The surface this nanobody covers is a largely hydrophobic patch of helices, bordered by loops and positively charged side chains. It belongs to an acetyltransferase (GNAT) domain-containing protein from Fulvivirgaceae.

Target: METVTLNSTHKKKEFSCGEGSLDSYIKIQAGQDQKKRVSICFVLAEGDGMIKGYYTLANDSISRDSIPASLGKTMPYKKLPVTLIGRLARDERYKGGGIGPWLVVDALKKALRVSDEISSIAVVVDPLHEKAADFYEKFGFVKLQDTTRMFMSMETIRDAFEEKTKGKK

Starting nanobody: QVQLQESGGGLVQAGGSLRLSCVASGRTSGLLLMVWFRQAPGKERKFVAAIVASYTEYAESVKGRFTISRDNAKNTVHLQMNSLKPEDTAVYYCHSTSATDYYDYWGKGTQVTVSS

Structure prediction before any mutation:
């Protein structure tokens, strides 16, 4: 399986994930956001263009003071570059098929790769509600101080997703 | 190169239990999401269960009966299958997508047969 950037072959009008804002986003706004380079929408689709799910990536920043002190102490700047998963949604027809966790892992993989060329200290998410926050928490995201935003450090992403004997260079 | 090897299949009576294992070997860094699929004769492969970090997800047909777990120290994923039904008869496959090389990896499968 592989995500591709949203394009005209995708059946956007049929997408329904159970969250109206996420349904409307891919139908109405995602194409414009890509053209303006404010966010990129990555889609997992069937061969006929039926959308199983999507996520978006964008650059963002967070305050050093909002991250755990153990990590913040090592950081030289008050504003730190991060990668935002702005949206993540799975069509309800694919519920119970492992698509949600697959999309999270694919997003983290892309973020980790890009971090070798464009600095980013973490991936961040802005959960829509408590149920979404519980979902991200199970992947190892933690809540930032004084906000609903959650993050996973790039170091944690690398360590948590590698085996005990790390891969070669 | 990653190799996935399933074991623990066999013949069991309805209502019984089996525990499947999938051992990963080779260059196993980046095997983040581990998935069990199953394929009955003449049918498509169907999702059974997935695990990544502490997140687990199950197909509706196995929820409450099957439990997926992972031992990262041993590079092993387990599927505990309880209250087995004849409909669970299939070849069970272990699957992962590497986070570092984009390849999909599949095991060779293990047969589970549930007699009525």
């Amino acid at each position: 399986m592989e995500t591709v950037t949203l394009n005209s072959t995708h059946k956007k009008k049929e997408f329904s994930c159970g969250e109206g804002s996420l349904d409307s986003y891919i139908k109405i706004q995602a194409g414009q956001d890509q053209k303006k380079r404010v966010s990129i929408c990555f889609v997992l689709a069937e061969g006929d263009g039926m959308i199983k799910g999507y996520y978006t990536l964008a650059n963002d920043s967070i305050s050093r003071d909002s991250i755990p002190a153990s990590l913040g102490k090592t950081m030289p700047y008050k504003k730190l570059p991060v990668t935002l998963i702005g949206r993540l949604a799975r069509d309800e027809r694919y519920k119970g098929g492992g698509i949600g966790p697959w999309l999270v892992v694919d997003a983290l993989k892309k973020a980790l790769r890009v971090s070798d060329e464009i600095s980013s200290i973490a991936v961040v998410v802005d959960p829509l509600h408590e149920k979404a926050a519980d979902f991200y928490e199970k992947f190892g995201f933690v809540k930032l101080q004084d906000t609903t935003r959650m993050f996973m450090s790039m170091e944690t992403i690398r360590d948590a997703f590698e085996e005990k004997t790390k891969g070669k260079k | 190169q990653v190799q996935l090897q399933e074991s623990g299949g066999g013949l069991v009576q309805a209502g019984g239990s089996l525990r499947l294992s999938c051992v990963a070997s080779g260059r196993t860094s980046g095997l983040l999401l581990m998935v069990w699929f199953r394929q009955a004769p003449g049918k498509e492969r169907k999702f059974v269960a997935a695990i990544v970090a502490s997140y687990t997800e199950y197909a509706e047909s196995v929820k409450g009966r099957f439990t997926i777990s992972r031992d990262n120290a041993k590079n092993t994923v387990h599927l505990q299958m309880n209250s087995l039904k004849p409909e669970d008869t299939a070849v069970y496959y272990c699957h992962s997508t590497s986070a570092t090389d984009y390849y999909d990896y599949w095991g060779k499968g293990t047969q589970v047969t549930v007699s009525s």

Both chains are numbered sequentially, without an antibody numbering scheme. Every structure and every effect on binding here is a computational prediction, not a measurement. Each mutant is made from the best design so far, the template, and compared with it. Swaps are always in the binder.

Problem: Does T100R, in CDR3, improve predicted recognition of the target?

Solution: Yes, recognition improves, and the swap enters the template. T100 has no lasting contact, while arginine just grazes target F161. Binder L33 also loses touch with target P101, so the contacts hardly explain the gain.

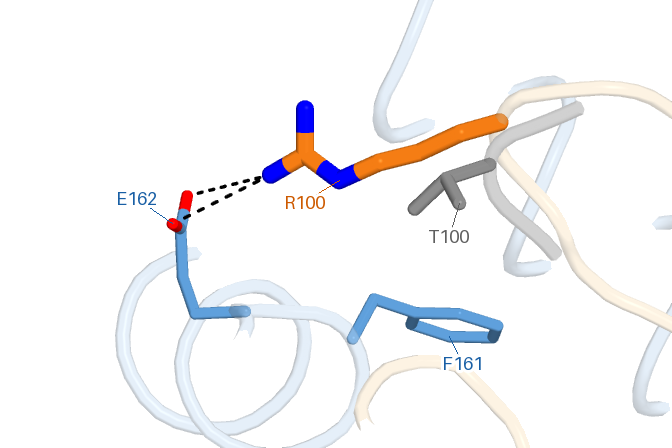
T100R near target F161 and E162, with the old side chain gray, the new one orange and target residues blue. The close-ups each come from a single predicted structure, whose polar contacts are dashed; the discussion ignores those that don't recur across predictions.

Problem: Suppose CDR2 carried E57S. Would the nanobody be predicted to bind more poorly?

Solution: Yes, far more poorly. E57 rests against target G96 and hydrogen-bonds to the backbone of G96, G97 and G98. With serine, no reliable binding position emerges. It is probably too short, and lacks the carboxylate that suits exposed backbone NH groups.

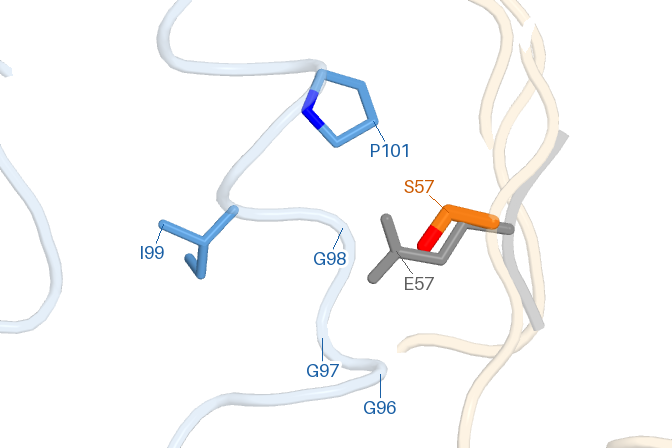
E57S beside the target stretch G96 to I99 and P101.

Problem: In what direction, if any, would A53I in CDR2 move predicted binding?

Solution: Downward. Both side chains lie against target F139, and binder D104 even gains a hydrogen bond to the backbone of target M1. The contacts show no clear cause, though branched isoleucine may fit less comfortably.

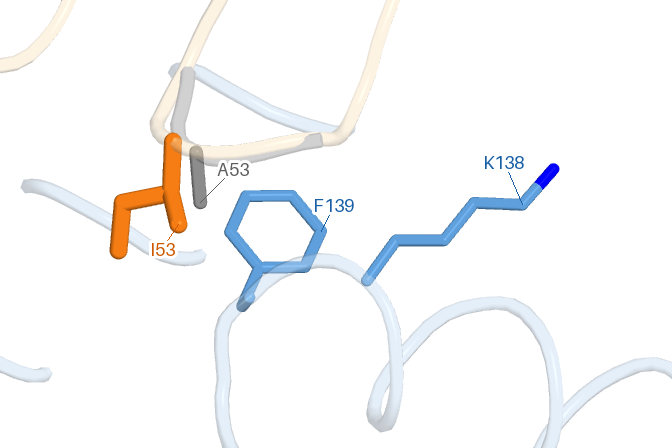
A53I beside target K138 and F139.

Problem: Do L31I in CDR1 and Y102R in CDR3 together improve modelled recognition?

Solution: Yes, and both join the template. Neither residue at 31 holds a steady contact. Y102 leans on target R113, whereas arginine brings a like charge close to it, and binder S29 leaves target E163. None of this explains the gain, and neither swap can be credited alone.

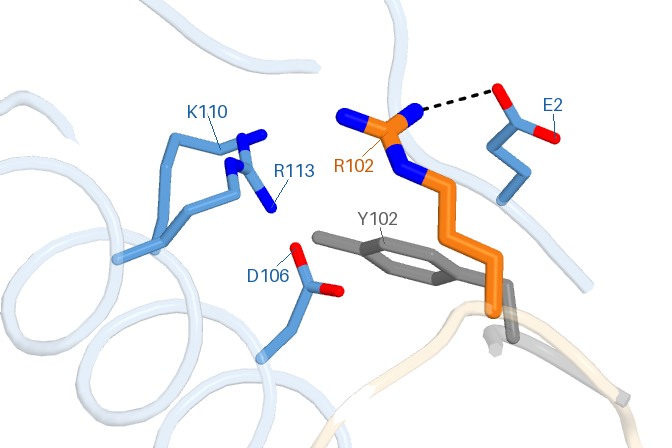
Y102R with target E2, D106, K110 and R113.

Problem: Suppose we add A99V in CDR3. Would we expect a poorer binder?

Solution: No, a better one, so V99 is carried forward. Alanine touches target F161, while valine nestles against K109, L112 and I157. Its extra methyl groups probably fill a nonpolar hollow that includes the lysine's hydrocarbon stem, outweighing a lost backbone hydrogen bond from binder S98 to K109.

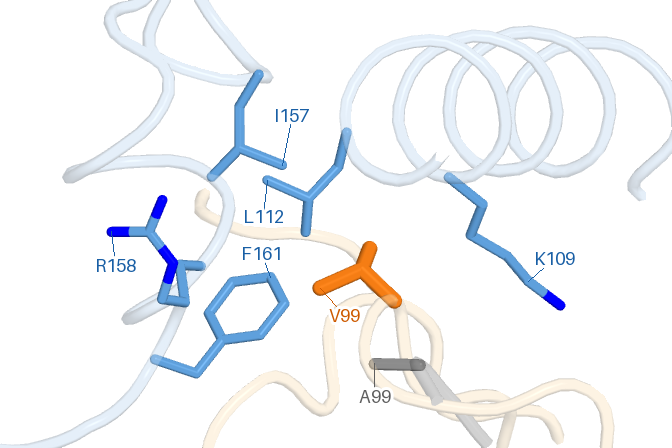
A99V among target K109, L112, I157, R158 and F161.

Problem: Which way, if any, would T97P with R102I, both in CDR3, move computed binding?

Solution: Sharply downward. T97 brushes target V105 and K109, but proline brushes only V105. I102 removes the like charge near target R113 and finds no stable partner. The binder resettles, and its V99 loses target I157. Proline may distort the loop, but we cannot separate the two swaps.

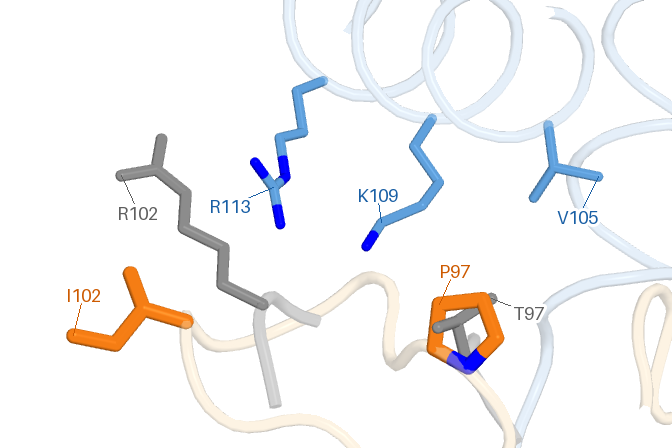
T97P and R102I with target V105, K109 and R113.

Problem: Does D101R, in CDR3, give better predicted recognition?

Solution: No, recognition worsens. Aspartate lightly meets target K109, while arginine holds on to nothing. The binder moves, its I31 and V99 reach target F161, and V99 leaves target I157. A negative charge plausibly suits the lysine's neighborhood better.

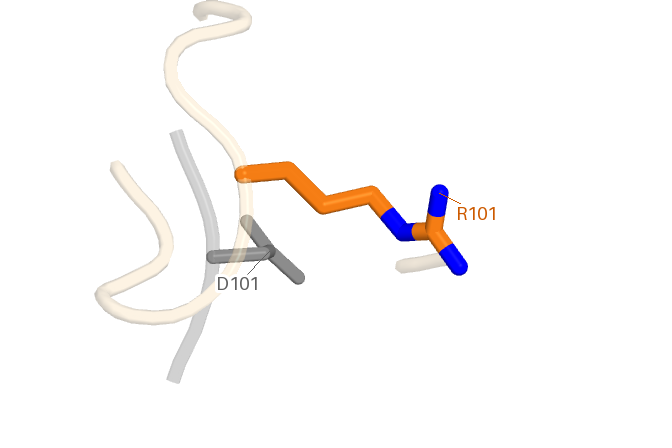
D101R, with no target residue near enough to be drawn.

Problem: Suppose L33R in CDR1 and Y58L in CDR2 were present. Would the modelled binding be poorer?

Solution: Yes, much poorer. Position 33 still presses on target W102 and V105, position 58 still skims target G96, and binder Y55 gains a backbone hydrogen bond with target K138. Putting a charge against hydrophobic residues may be costly, although Y58L could also be responsible.

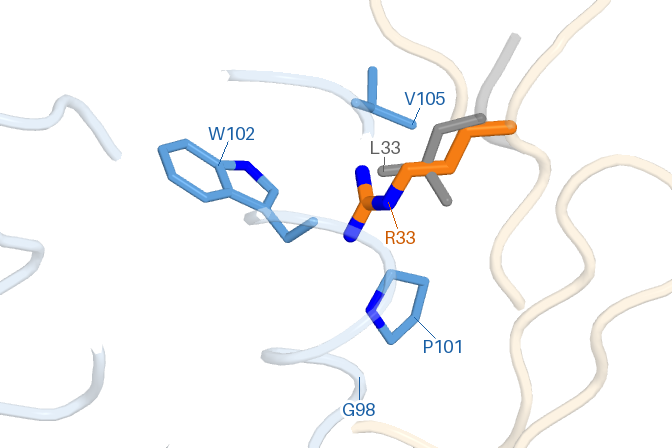
L33R against target G98, P101, W102 and V105.

Problem: In what direction, if any, would E57V move predicted binding?

Solution: Steeply downward. Valine's side chain cannot replace glutamate's hydrogen bonds to the target's G96 to G98 backbone, and the complex cannot be modelled with confidence. As with serine, the likely trouble is lost reach and charge.

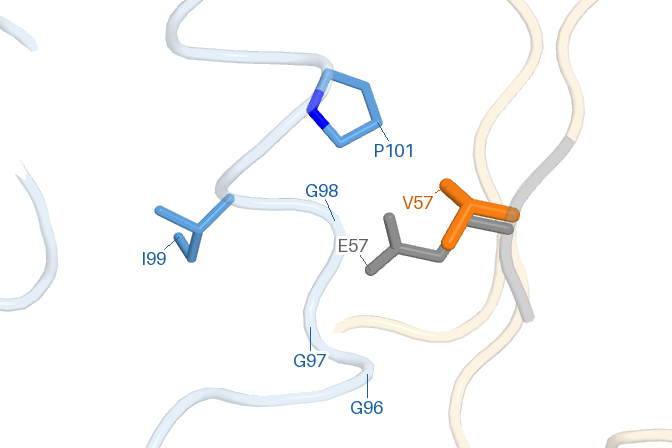
E57V beside the target's glycine loop, G96 to G98, with I99 and P101.

Problem: Do L32T in CDR1 and A53L in CDR2 improve computed recognition?

Solution: No, it becomes far worse. L32 sits against target V105, A160 and F161, and threonine keeps no firm contact. A53 fits against target F139 and F161, while leucine only grazes V105, L108, F139 and A160.

The binder repositions. Its I31 and L33 find new contacts, but its S54 loses the backbone-to-backbone bond with target K138, and its F47 and E57 lose some packing on the glycine loop. Lost hydrophobic contact at 32, crowding at 53, or both could be to blame.

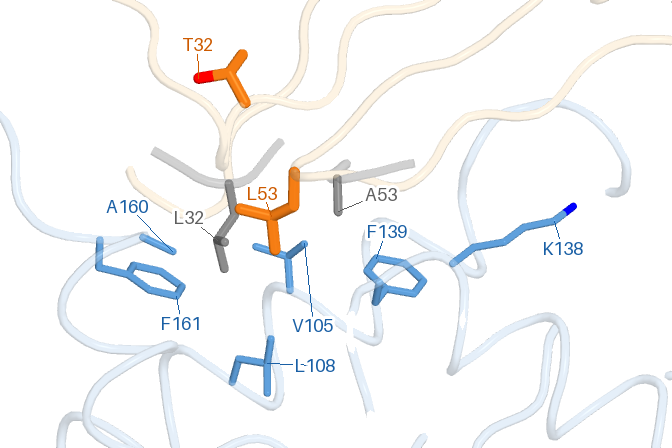
L32T and A53L among target V105, L108, K138, F139, A160 and F161.

Problem: Suppose CDR2 carried Y55F. Would we predict a poorer binder?

Solution: Yes, a far poorer one. Either ring lies among target P101, F135, K138 and F139, yet the binder shifts and its V99 loses target L112 and I157. The hydroxyl appears to matter, though no contact of its own shows why.

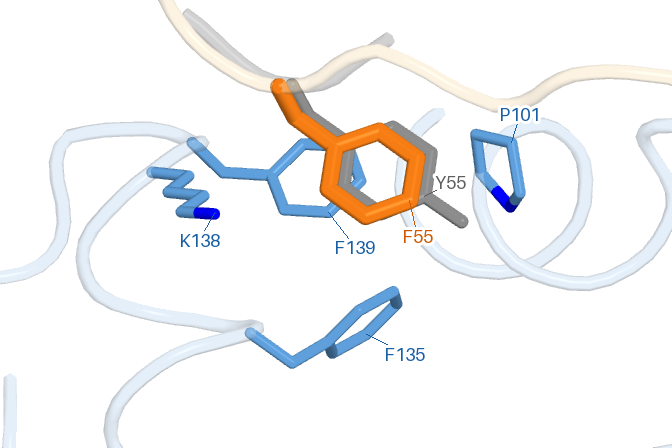
Y55F among target P101, F135, K138 and F139.

Problem: Which way, if any, would I31L in CDR1 with T97R in CDR3 move modelled binding?

Solution: It stays about level, and the template stands. Leucine adds a faint touch on target F161 to isoleucine's on A160. Where threonine only brushes the target, R97 lies along W102 and V105 and forms a salt bridge with D106. Binder S98 also regains its bond to target K109. Repulsion between R97 and that lysine may offset these gains.

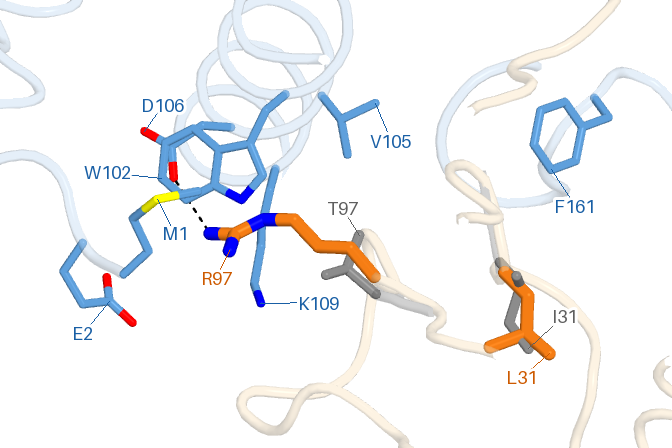
I31L and T97R with target residues including W102, V105, D106, K109 and F161.

Problem: Does A53G improve predicted recognition?

Solution: No, recognition declines. Without the methyl group, contact with target F139 and F161 gives way to a glancing touch on K138, and binder V99 loses target L112 and I157. New polar contacts, from binder R27 to target E163 and binder S29 to target E162, apparently do not compensate. Since isoleucine also fares worse, alanine seems the best size tried.

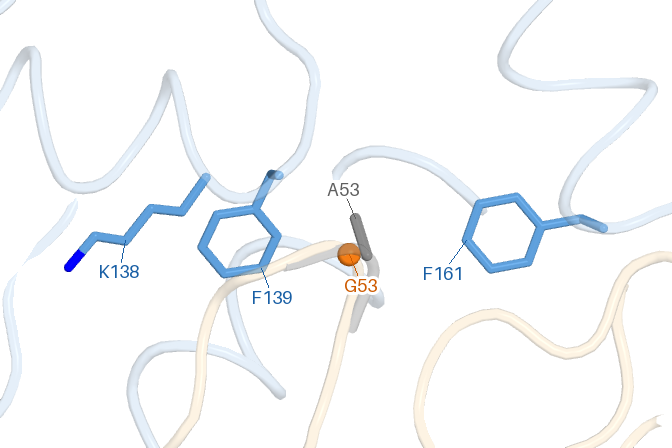
A53G near target K138, F139 and F161.

Problem: Suppose D101Q were present. Would binding be expected to weaken?

Solution: Yes. Glutamine skims target K109 just as aspartate does, so the contacts do not distinguish them. Both this swap and D101R remove a negative charge, which suggests that the charge helps.

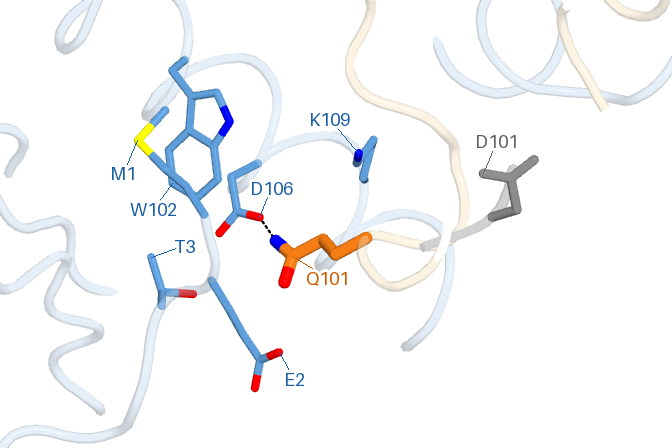
D101Q near target W102, D106 and K109, with the old binder overlaid on the new pose.

Problem: In what direction, if any, would V99Q move computed binding?

Solution: Far downward. Glutamine keeps target K109 but exchanges L112 and I157 for V105 and F161. The binder sits differently, with a new salt bridge from its R102 to target E2. A longer, polar side chain probably fits poorly where valine settles.

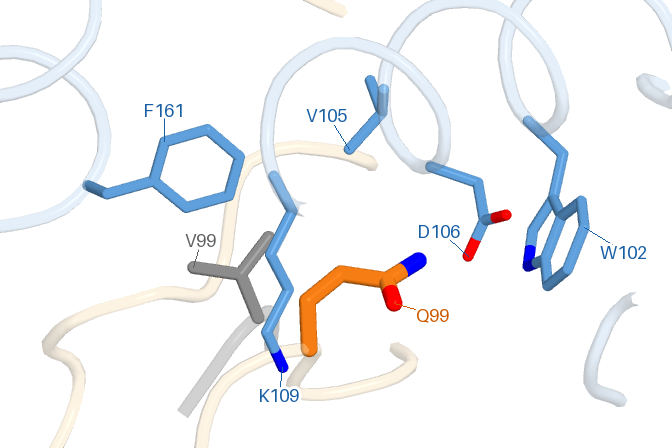
V99Q near target V105, K109 and F161, with the old binder overlaid on the new pose.

The best design overall carries L31I, A99V, T100R and Y102R. It is predicted to bind far better than the start, with a confidently modelled interface.

Final nanobody: QVQLQESGGGLVQAGGSLRLSCVASGRTSGILLMVWFRQAPGKERKFVAAIVASYTEYAESVKGRFTISRDNAKNTVHLQMNSLKPEDTAVYYCHSTSVRDRYDYWGKGTQVTVSS

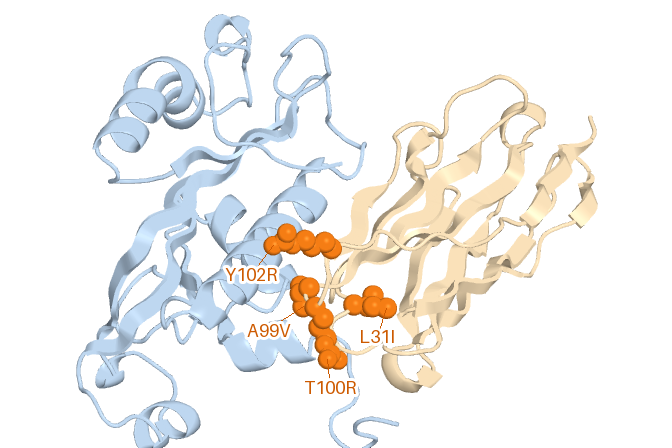
The final complex, with the target pale blue, the binder pale orange and the changed side chains as orange spheres.

What does this target want from a binder? The predictions favor hydrophobic contact held between polar anchors. One anchor is binder E57, whose carboxylate meets the target's G96 to G98 backbone, with binder F47 alongside. The other is binder S54, bonded to the backbone of target K138.

Among the binder's packing residues, they favor tyrosine at 55 near target P101 and F135, alanine at 53 against target F139 and F161, and valine at 99 against target K109, L112 and I157. Leucines at 32 and 33 cover target W102, V105 and F161, though both were changed only in paired swaps. At the binder's rim, D101 is preferred, while I31, R100 and R102 are retained without a clear structural reason.

The predictions argue against short, uncharged residues at 57, enlarging or removing the methyl at 53, dropping the hydroxyl at 55, glutamine at 99, and losing the negative charge at 101. Extra contacts alone do not reliably improve predicted binding.